# Fitting a nanobody to a HicB-like antitoxin protein

Our target is a protein containing a HicB-like antitoxin domain, of the kind found in toxin-antitoxin systems. The sequence may cover only one domain of it.

Target sequence: MRFTAVITKEGKWYIAHCVELGVVSQGRTIEEAQANLKEAVELYIESFGREDLPESSCEVILYPFEVAI

Starting design: QVQLQESGGGLVQAGGSLTLSCAVSGLNLRALSVGWFRQAPGKEREFVAAINGRDGSTYYTDSVKGRFTISRDNAKNTVFLQMNSLKPEDTAVYYCAALKGYLEGFLDRESLYKYWGQGTQVTVSS

Backbone model:
């Protein structure tokens, strides 16, 4: 099953968000943040119960836009 | 589907103790980090304590360190806040909140918590 991570840098930390599931984790590097997010997603799926697994039909679109500030 | 229900609030004299409970339904505590926030009248909601779902690590705001203890019982799917040596300044509505996943150093960031209880009133009389 495939998931999408959005990673933001906040100070020394990279915060990773799983878009499809709303799971979050963090790391000191992008690679660490992704690995920790994968572990958190795996535990979330384990805890969710088999009959409650999310559908894999979610389409993720990342759309940058600008506002005047 | 994920629901949080606080209980255990009430009126207590200064120096007394209370235990707050946060019952979680719809998801296993192992997949969550759970925090307590409080809001006094006329003030912004503030972080109190949190427990990390991955390893059970705990975090406290400075004003409650040594007086409050956050814990969990995974079998009951419940998080607890033991509040000792209560002060009038601890008077607030206490909210249980949860996020999916594990964080260090950002468990005080309110915007990351997606599930919130309705709150329980704690009143500490002098």

The binder is a 126-residue nanobody with three binding loops, CDR1, CDR2 and CDR3. At the outset, it cannot be placed on the target with any confidence. All structures and binding outcomes here are computed, not measured.

Residues are numbered sequentially along each chain, not by an antibody scheme. Each design is built from, and compared with, the best so far, which we call the working design.

## The middle of CDR3

Problem: Binder residues G101 and E104 sit in CDR3, with no contacts we can trust. If G101I+E104H were the only difference from the start, would binding remain the same?

Solution: No, it is predicted to decrease. The nanobody still has no reliable position, so contacts cannot tell us why. We stay with the start.

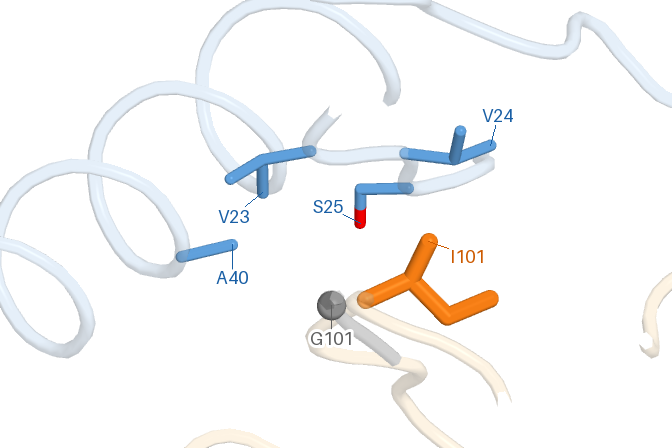
G101I near target residues V23, V24, S25 and A40, with the old side chain gray, the new one orange and the target's residues blue. The close-ups each come from a single predicted structure, whose polar contacts are dashed; the text follows the consensus of the predictions, so the two can differ.

Problem: Binder E104 and F106 likewise have no established partners. What is your call on E104F+F106L: keep, cut or indifferent?

Solution: Keep; predicted binding improves, and this becomes the working design. A pose emerges in which F104 packs against target W13 and N36, its backbone hydrogen bonding to target Q26, while L106 meets target W13 and I15. Nonpolar side chains probably suit this patch, though we cannot divide the credit between the mutations.

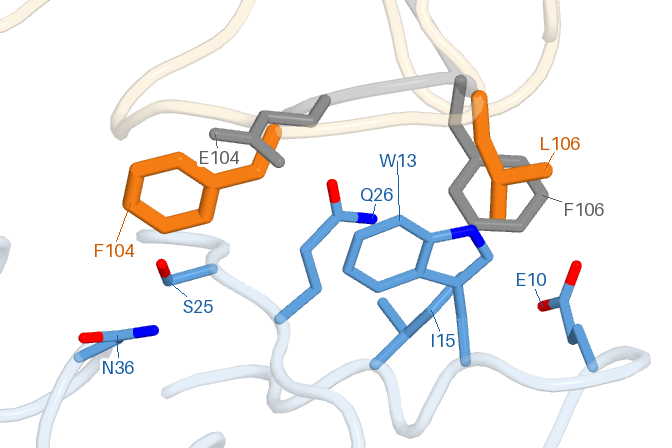
E104F+F106L with target E10, W13, I15, Q26 and N36.

## CDR1 and the target helix

Problem: Binder L27 rests against Y44 and F48 on a target helix. How does the L27W variant bind compared with the working design?

Solution: Far more weakly, by prediction, and its position becomes uncertain. Tryptophan may be too bulky to fit beside those aromatic rings.

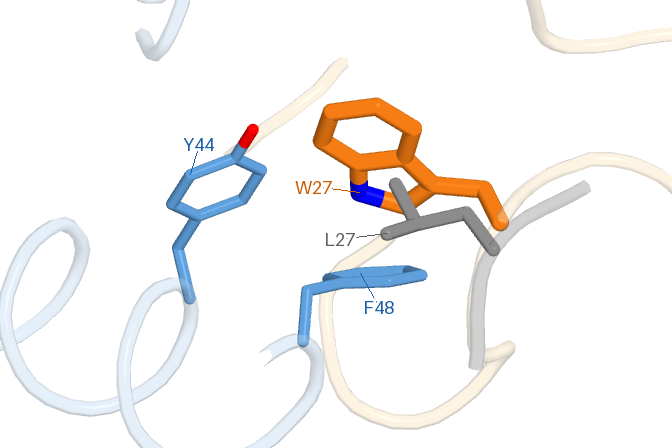
L27W beside target Y44 and F48.

Problem: Next door, binder G26 just grazes target F48. Does G26D disrupt association with the target?

Solution: Yes, modelled association weakens, and no dependable pose is found. A charge may be unwelcome beside phenylalanine, or the loop may benefit from glycine's flexibility.

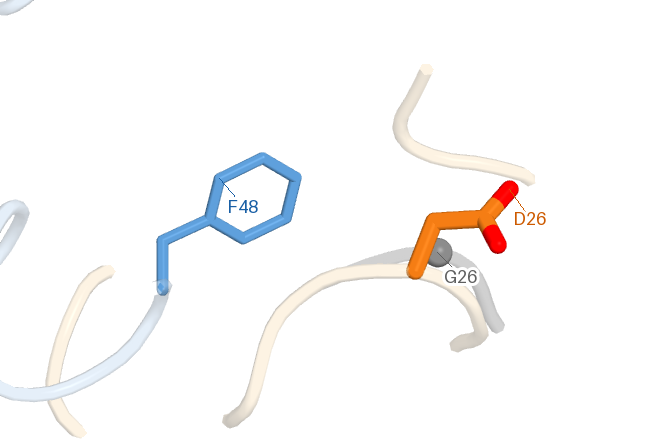
G26D near target F48.

## CDR3 between strand and helix

Problem: The backbone of binder Y102 hydrogen bonds to target strand residues V24 and S25. Its side chain bonds to target E39 and the backbone of N36 and A40, and also packs against A40. Would Y102W beat the working design?

Solution: Most likely, yes, by a large predicted margin, so we carry it forward. W102 keeps the strand bonds and trades those to the helix for packing against target E39, A40 and L43. Elsewhere, binder R54 gains a hydrogen bond to target N36, and binder L106 reaches target E10. The broader ring probably fills this space better, outweighing the lost hydrogen bonds.

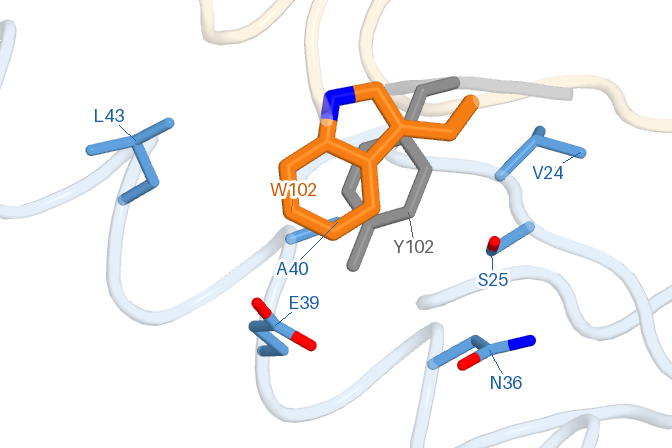
Y102W among target V24, S25, N36, E39, A40 and L43.

## The loops along the helix and strand

Problem: Binder L27 still lies against target Y44 and F48. If L27V were the only difference, would binding remain the same?

Solution: Yes, it is predicted to stay about the same. V27 touches both rings, and binder A31 gains packing against target Y44. A smaller aliphatic side chain apparently suffices where tryptophan fits poorly. The working design retains L27.

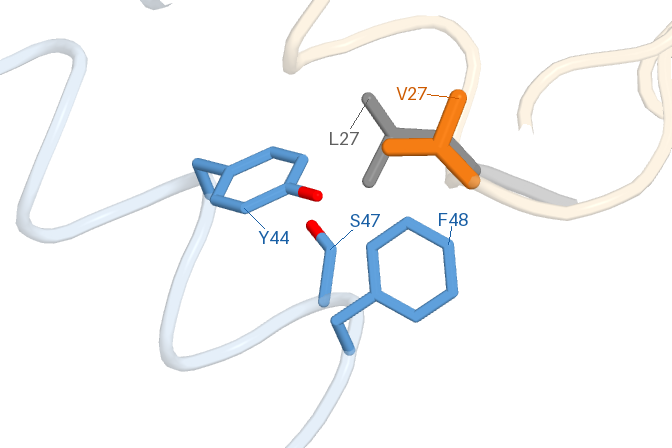
L27V with target Y44, S47 and F48.

Problem: Binder R54, in CDR2, hydrogen bonds to target N36 and forms a salt bridge with target E39. Binder L103 leans on target Q26. What is your call on R54L+L103I?

Solution: Cut; computed binding worsens sharply, and the pose is no longer trustworthy. Leucine cannot replace arginine's polar interactions, and isoleucine branches closer to the backbone than leucine does. Either change could be responsible.

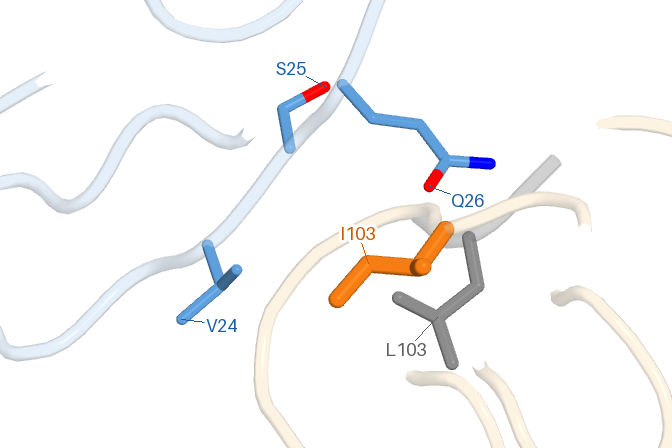
L103I beside target V24, S25 and Q26.

Problem: Binder K100 lies along target G22, V23 and Y44, hydrogen bonds to Y44 and the backbone of target L21, and pairs backbones with target V24. How does K100P bind compared with the working design?

Solution: It is expected to bind more weakly. P100 retains the V24 backbone bond and the packing against V23 and Y44, but loses the G22 contact and the bonds to L21 and Y44. Lysine's reach and terminal amino group are probably what is missed.

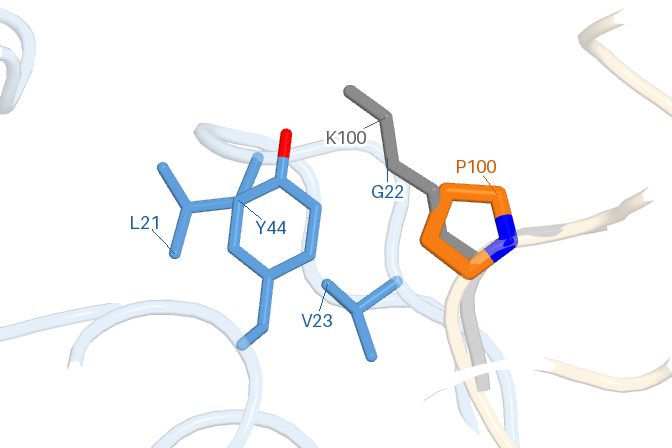
K100P with target L21, G22, V23 and Y44.

Problem: Binder F104 now packs against target W13 and Q26, with its backbone bonded to Q26. Does F104N disrupt association?

Solution: Yes, severely in the prediction, leaving no reliable placement. Small, polar asparagine is probably a poor substitute for a ring that covers the target's tryptophan.

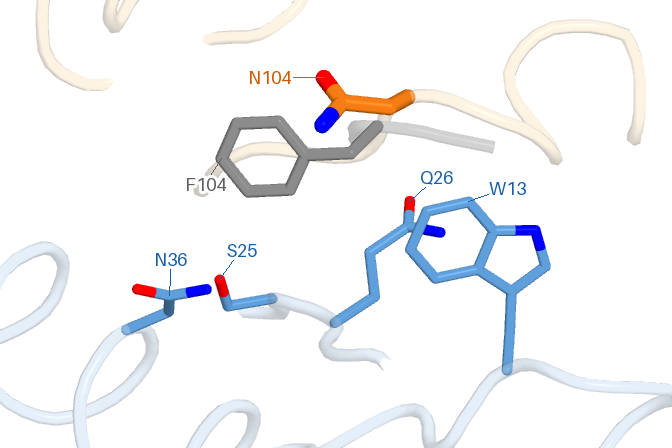
F104N with target W13, S25, Q26 and N36.

Problem: In CDR1, binder G26 brushes target F48, while binder A31 lightly touches target L43, Y44 and S47. If G26D+A31M were built, would it beat the working design?

Solution: Probably not; its predicted binding falls short. M31 packs against L43 and Y44, D26 still only skims F48, and binder L112 picks up target I15. Added contact evidently need not bring improvement. G26D is unfavorable alone and may be the cost here, but methionine's own effect remains unknown.

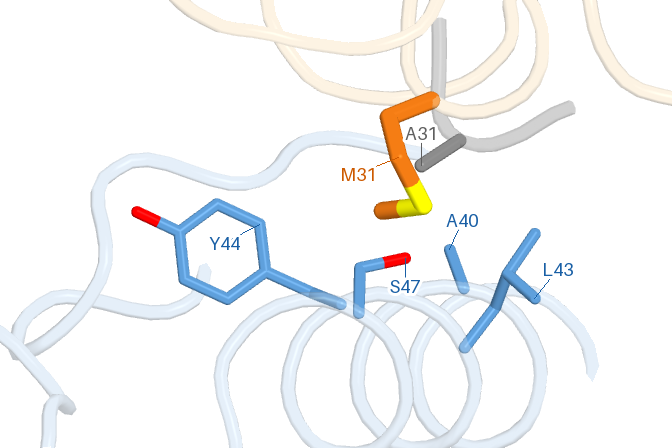
A31M facing target A40, L43, Y44 and S47.

## CDR3 across the target strands

Problem: Binder L106 contacts target E10, W13 and I15. With L106H as the only change, would binding remain the same?

Solution: No, it is computed to decrease. H106 keeps only the W13 contact. Flat, polar histidine seems less able than leucine to fit across this patch.

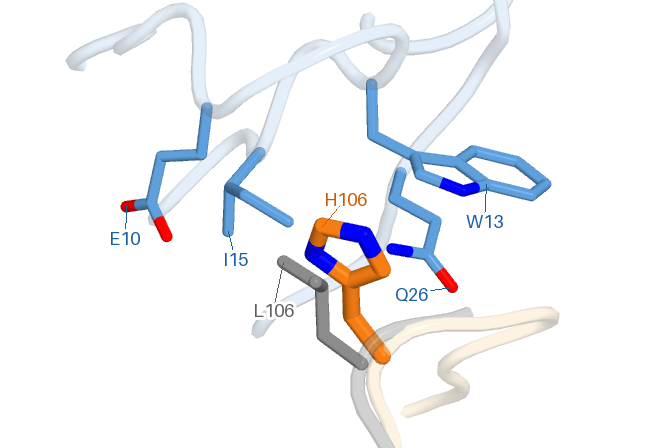
L106H with target E10, W13, I15 and Q26.

Problem: Binder L103 rests on target Q26. Is L103N one to keep, one to cut, or a matter of indifference?

Solution: Cut; predicted binding worsens greatly, and the nanobody has no convincing pose. The Q26 contact hardly explains so large a loss. Leucine may also help shape the loop.

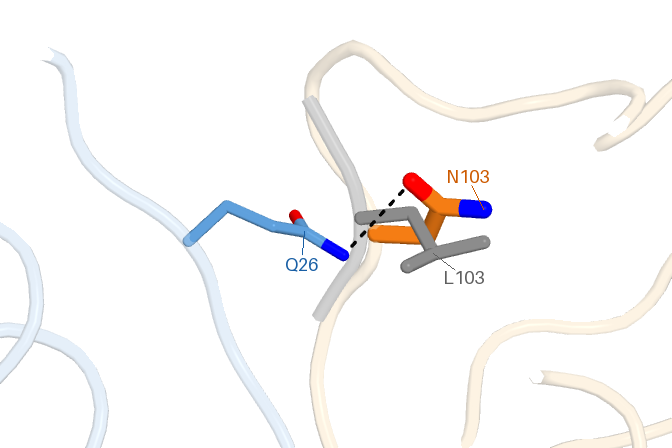
L103N next to target Q26.

Problem: Binder G101 makes glancing contact with target V23, V24 and A40, while binder F104 covers target W13 and Q26 and bonds to Q26 through its backbone. How does G101S+F104Y compare with the working design?

Solution: It is predicted to bind far more weakly, with no secure placement. Serine may crowd a spot that suits glycine, or tyrosine's hydroxyl may be poorly accommodated. This pair cannot separate the two.

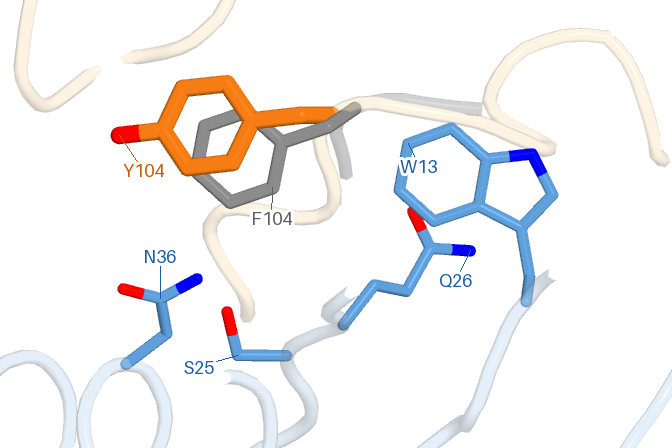
F104Y, with the variant laid onto the earlier design's pose, near target W13, S25, Q26 and N36.

Problem: Binder R30, in CDR1, packs against target L43, and binder F104 has the same partners as before. Does R30F+F104Y disrupt association?

Solution: Yes, modelled association weakens. Y104 preserves phenylalanine's contacts, but F30 scarcely reaches L43, and binder R54 loses its hydrogen bond to target N36. Since tyrosine can occupy position 104 here, suspicion in the previous design shifts toward G101S, although neither pair isolates a mutation.

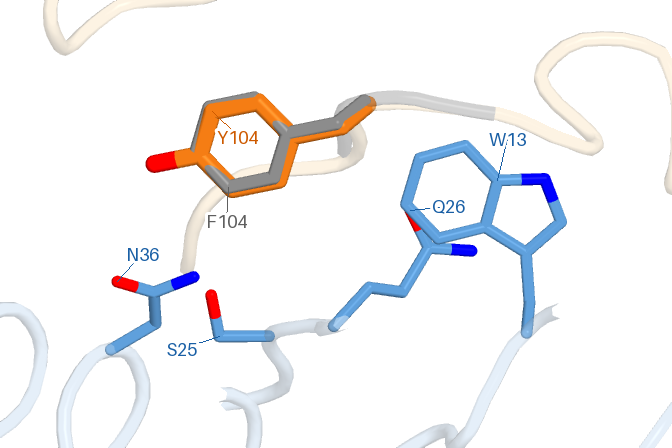
F104Y among target W13, S25, Q26 and N36.

Problem: Binder L99 grazes target V24. Binder W102 bonds through its backbone to target V24 and S25 and packs against target E39, A40 and L43. Would L99F+W102V beat the working design?

Solution: Probably not; its predicted binding falls far short, and its pose is unresolved. Valine probably cannot span strand and helix as tryptophan does, though extra bulk at position 99 could also contribute.

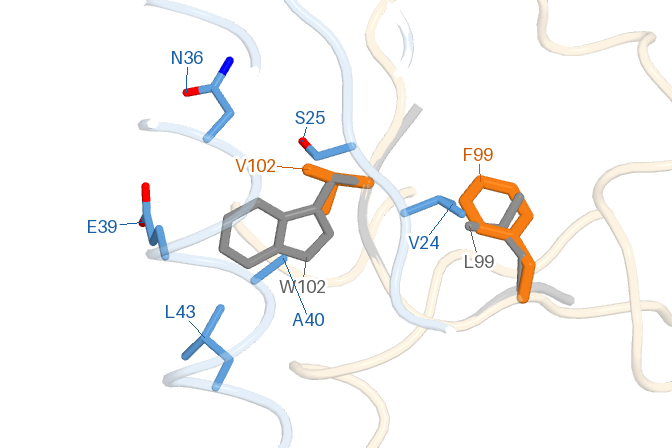
L99F+W102V with target V24, S25, E39, A40 and L43.

Problem: Farther along CDR3, binder L112 only brushes target H17 and Q26. If L112Y were the only difference, would binding remain the same?

Solution: No, it is predicted to increase, and Y112 joins the working design. It hydrogen bonds to target E10 and packs against target I15, which binder L106 gives up. Tyrosine probably suits this mixed surface because it offers a ring to the isoleucine and a hydroxyl to the glutamate.

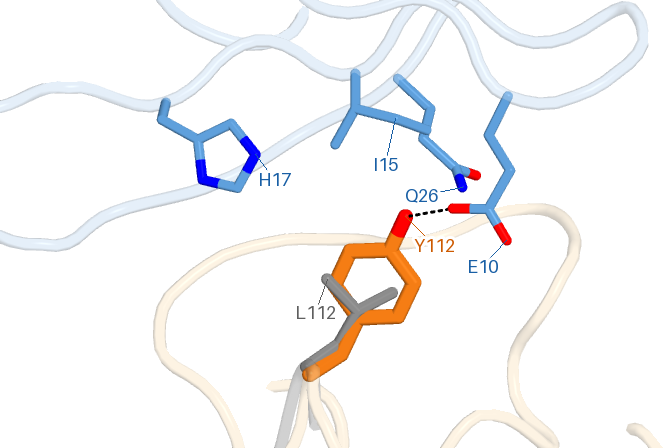
L112Y with target E10, I15, H17 and Q26.

Problem: Binder W102 now packs against target E39 and A40, and binder F104 against target W13 and Q26, both with their backbone bonds intact. What is your call on W102Y+F104E, which restores two starting residues?

Solution: Cut; predicted binding is much worse. Y102 keeps its bond to target V24 and contacts target A40 and L43, but loses the bond to target S25. E104 retains only its backbone bond to Q26. Binder G105 loses its own backbone bond to Q26, and binder L106 leaves target E10.

New packing by binder N28, A31 and L103, against target S47, Y44 and V24 respectively, does not compensate. Both reversions plausibly cost something, given the earlier single mutations at these positions.

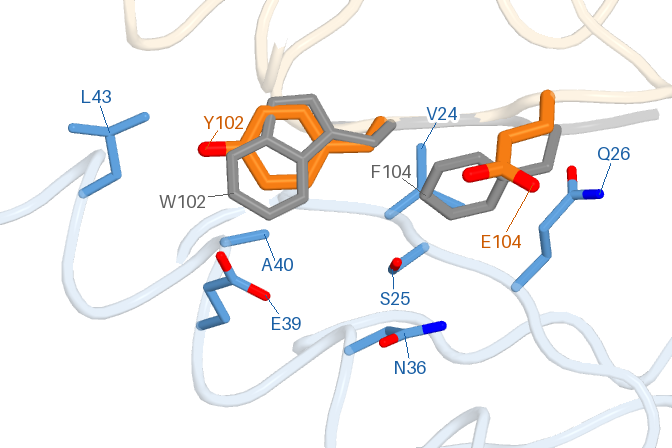
W102Y+F104E with target V24, S25, Q26, E39, A40 and L43.

## The whole interface

The best design carries Y102W+E104F+F106L+L112Y. It is predicted to bind far better than the start, with moderate confidence in the modelled interface.

Final design: QVQLQESGGGLVQAGGSLTLSCAVSGLNLRALSVGWFRQAPGKEREFVAAINGRDGSTYYTDSVKGRFTISRDNAKNTVFLQMNSLKPEDTAVYYCAALKGWLFGLLDRESYYKYWGQGTQVTVSS

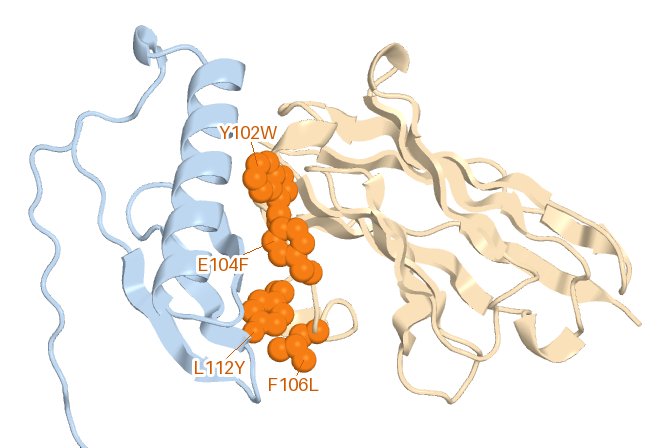
The final complex, with the target pale blue, the binder pale orange and the side chains that differ from the start as orange spheres.

So what does this target want? The predictions favor a CDR3 that runs along target strand V24 to Q26, making backbone hydrogen bonds from binder positions 100, 102, 104 and 105. On that frame, they favor a long lysine at 100 reaching target L21 and Y44, a broad tryptophan at 102 against the helix, and leucine at 103 against target Q26. Nonpolar F104 and L106 on the binder cover target W13, while binder Y112 supplies both packing against target I15 and a hydrogen bond to target E10.

Around this core, a modest aliphatic residue at binder position 27, leucine or valine, suits target Y44 and F48. Binder R54 and R109 form salt bridges with target E39 and E10 respectively, though neither arginine is tested alone.

The predictions argue against tryptophan at binder position 27, aspartate at 26, proline at 100, and the polar replacements tried at 103, 104 and 106. More tentatively, since the evidence comes from paired mutations, they favor keeping glycine at 101 and avoiding a small side chain at 102.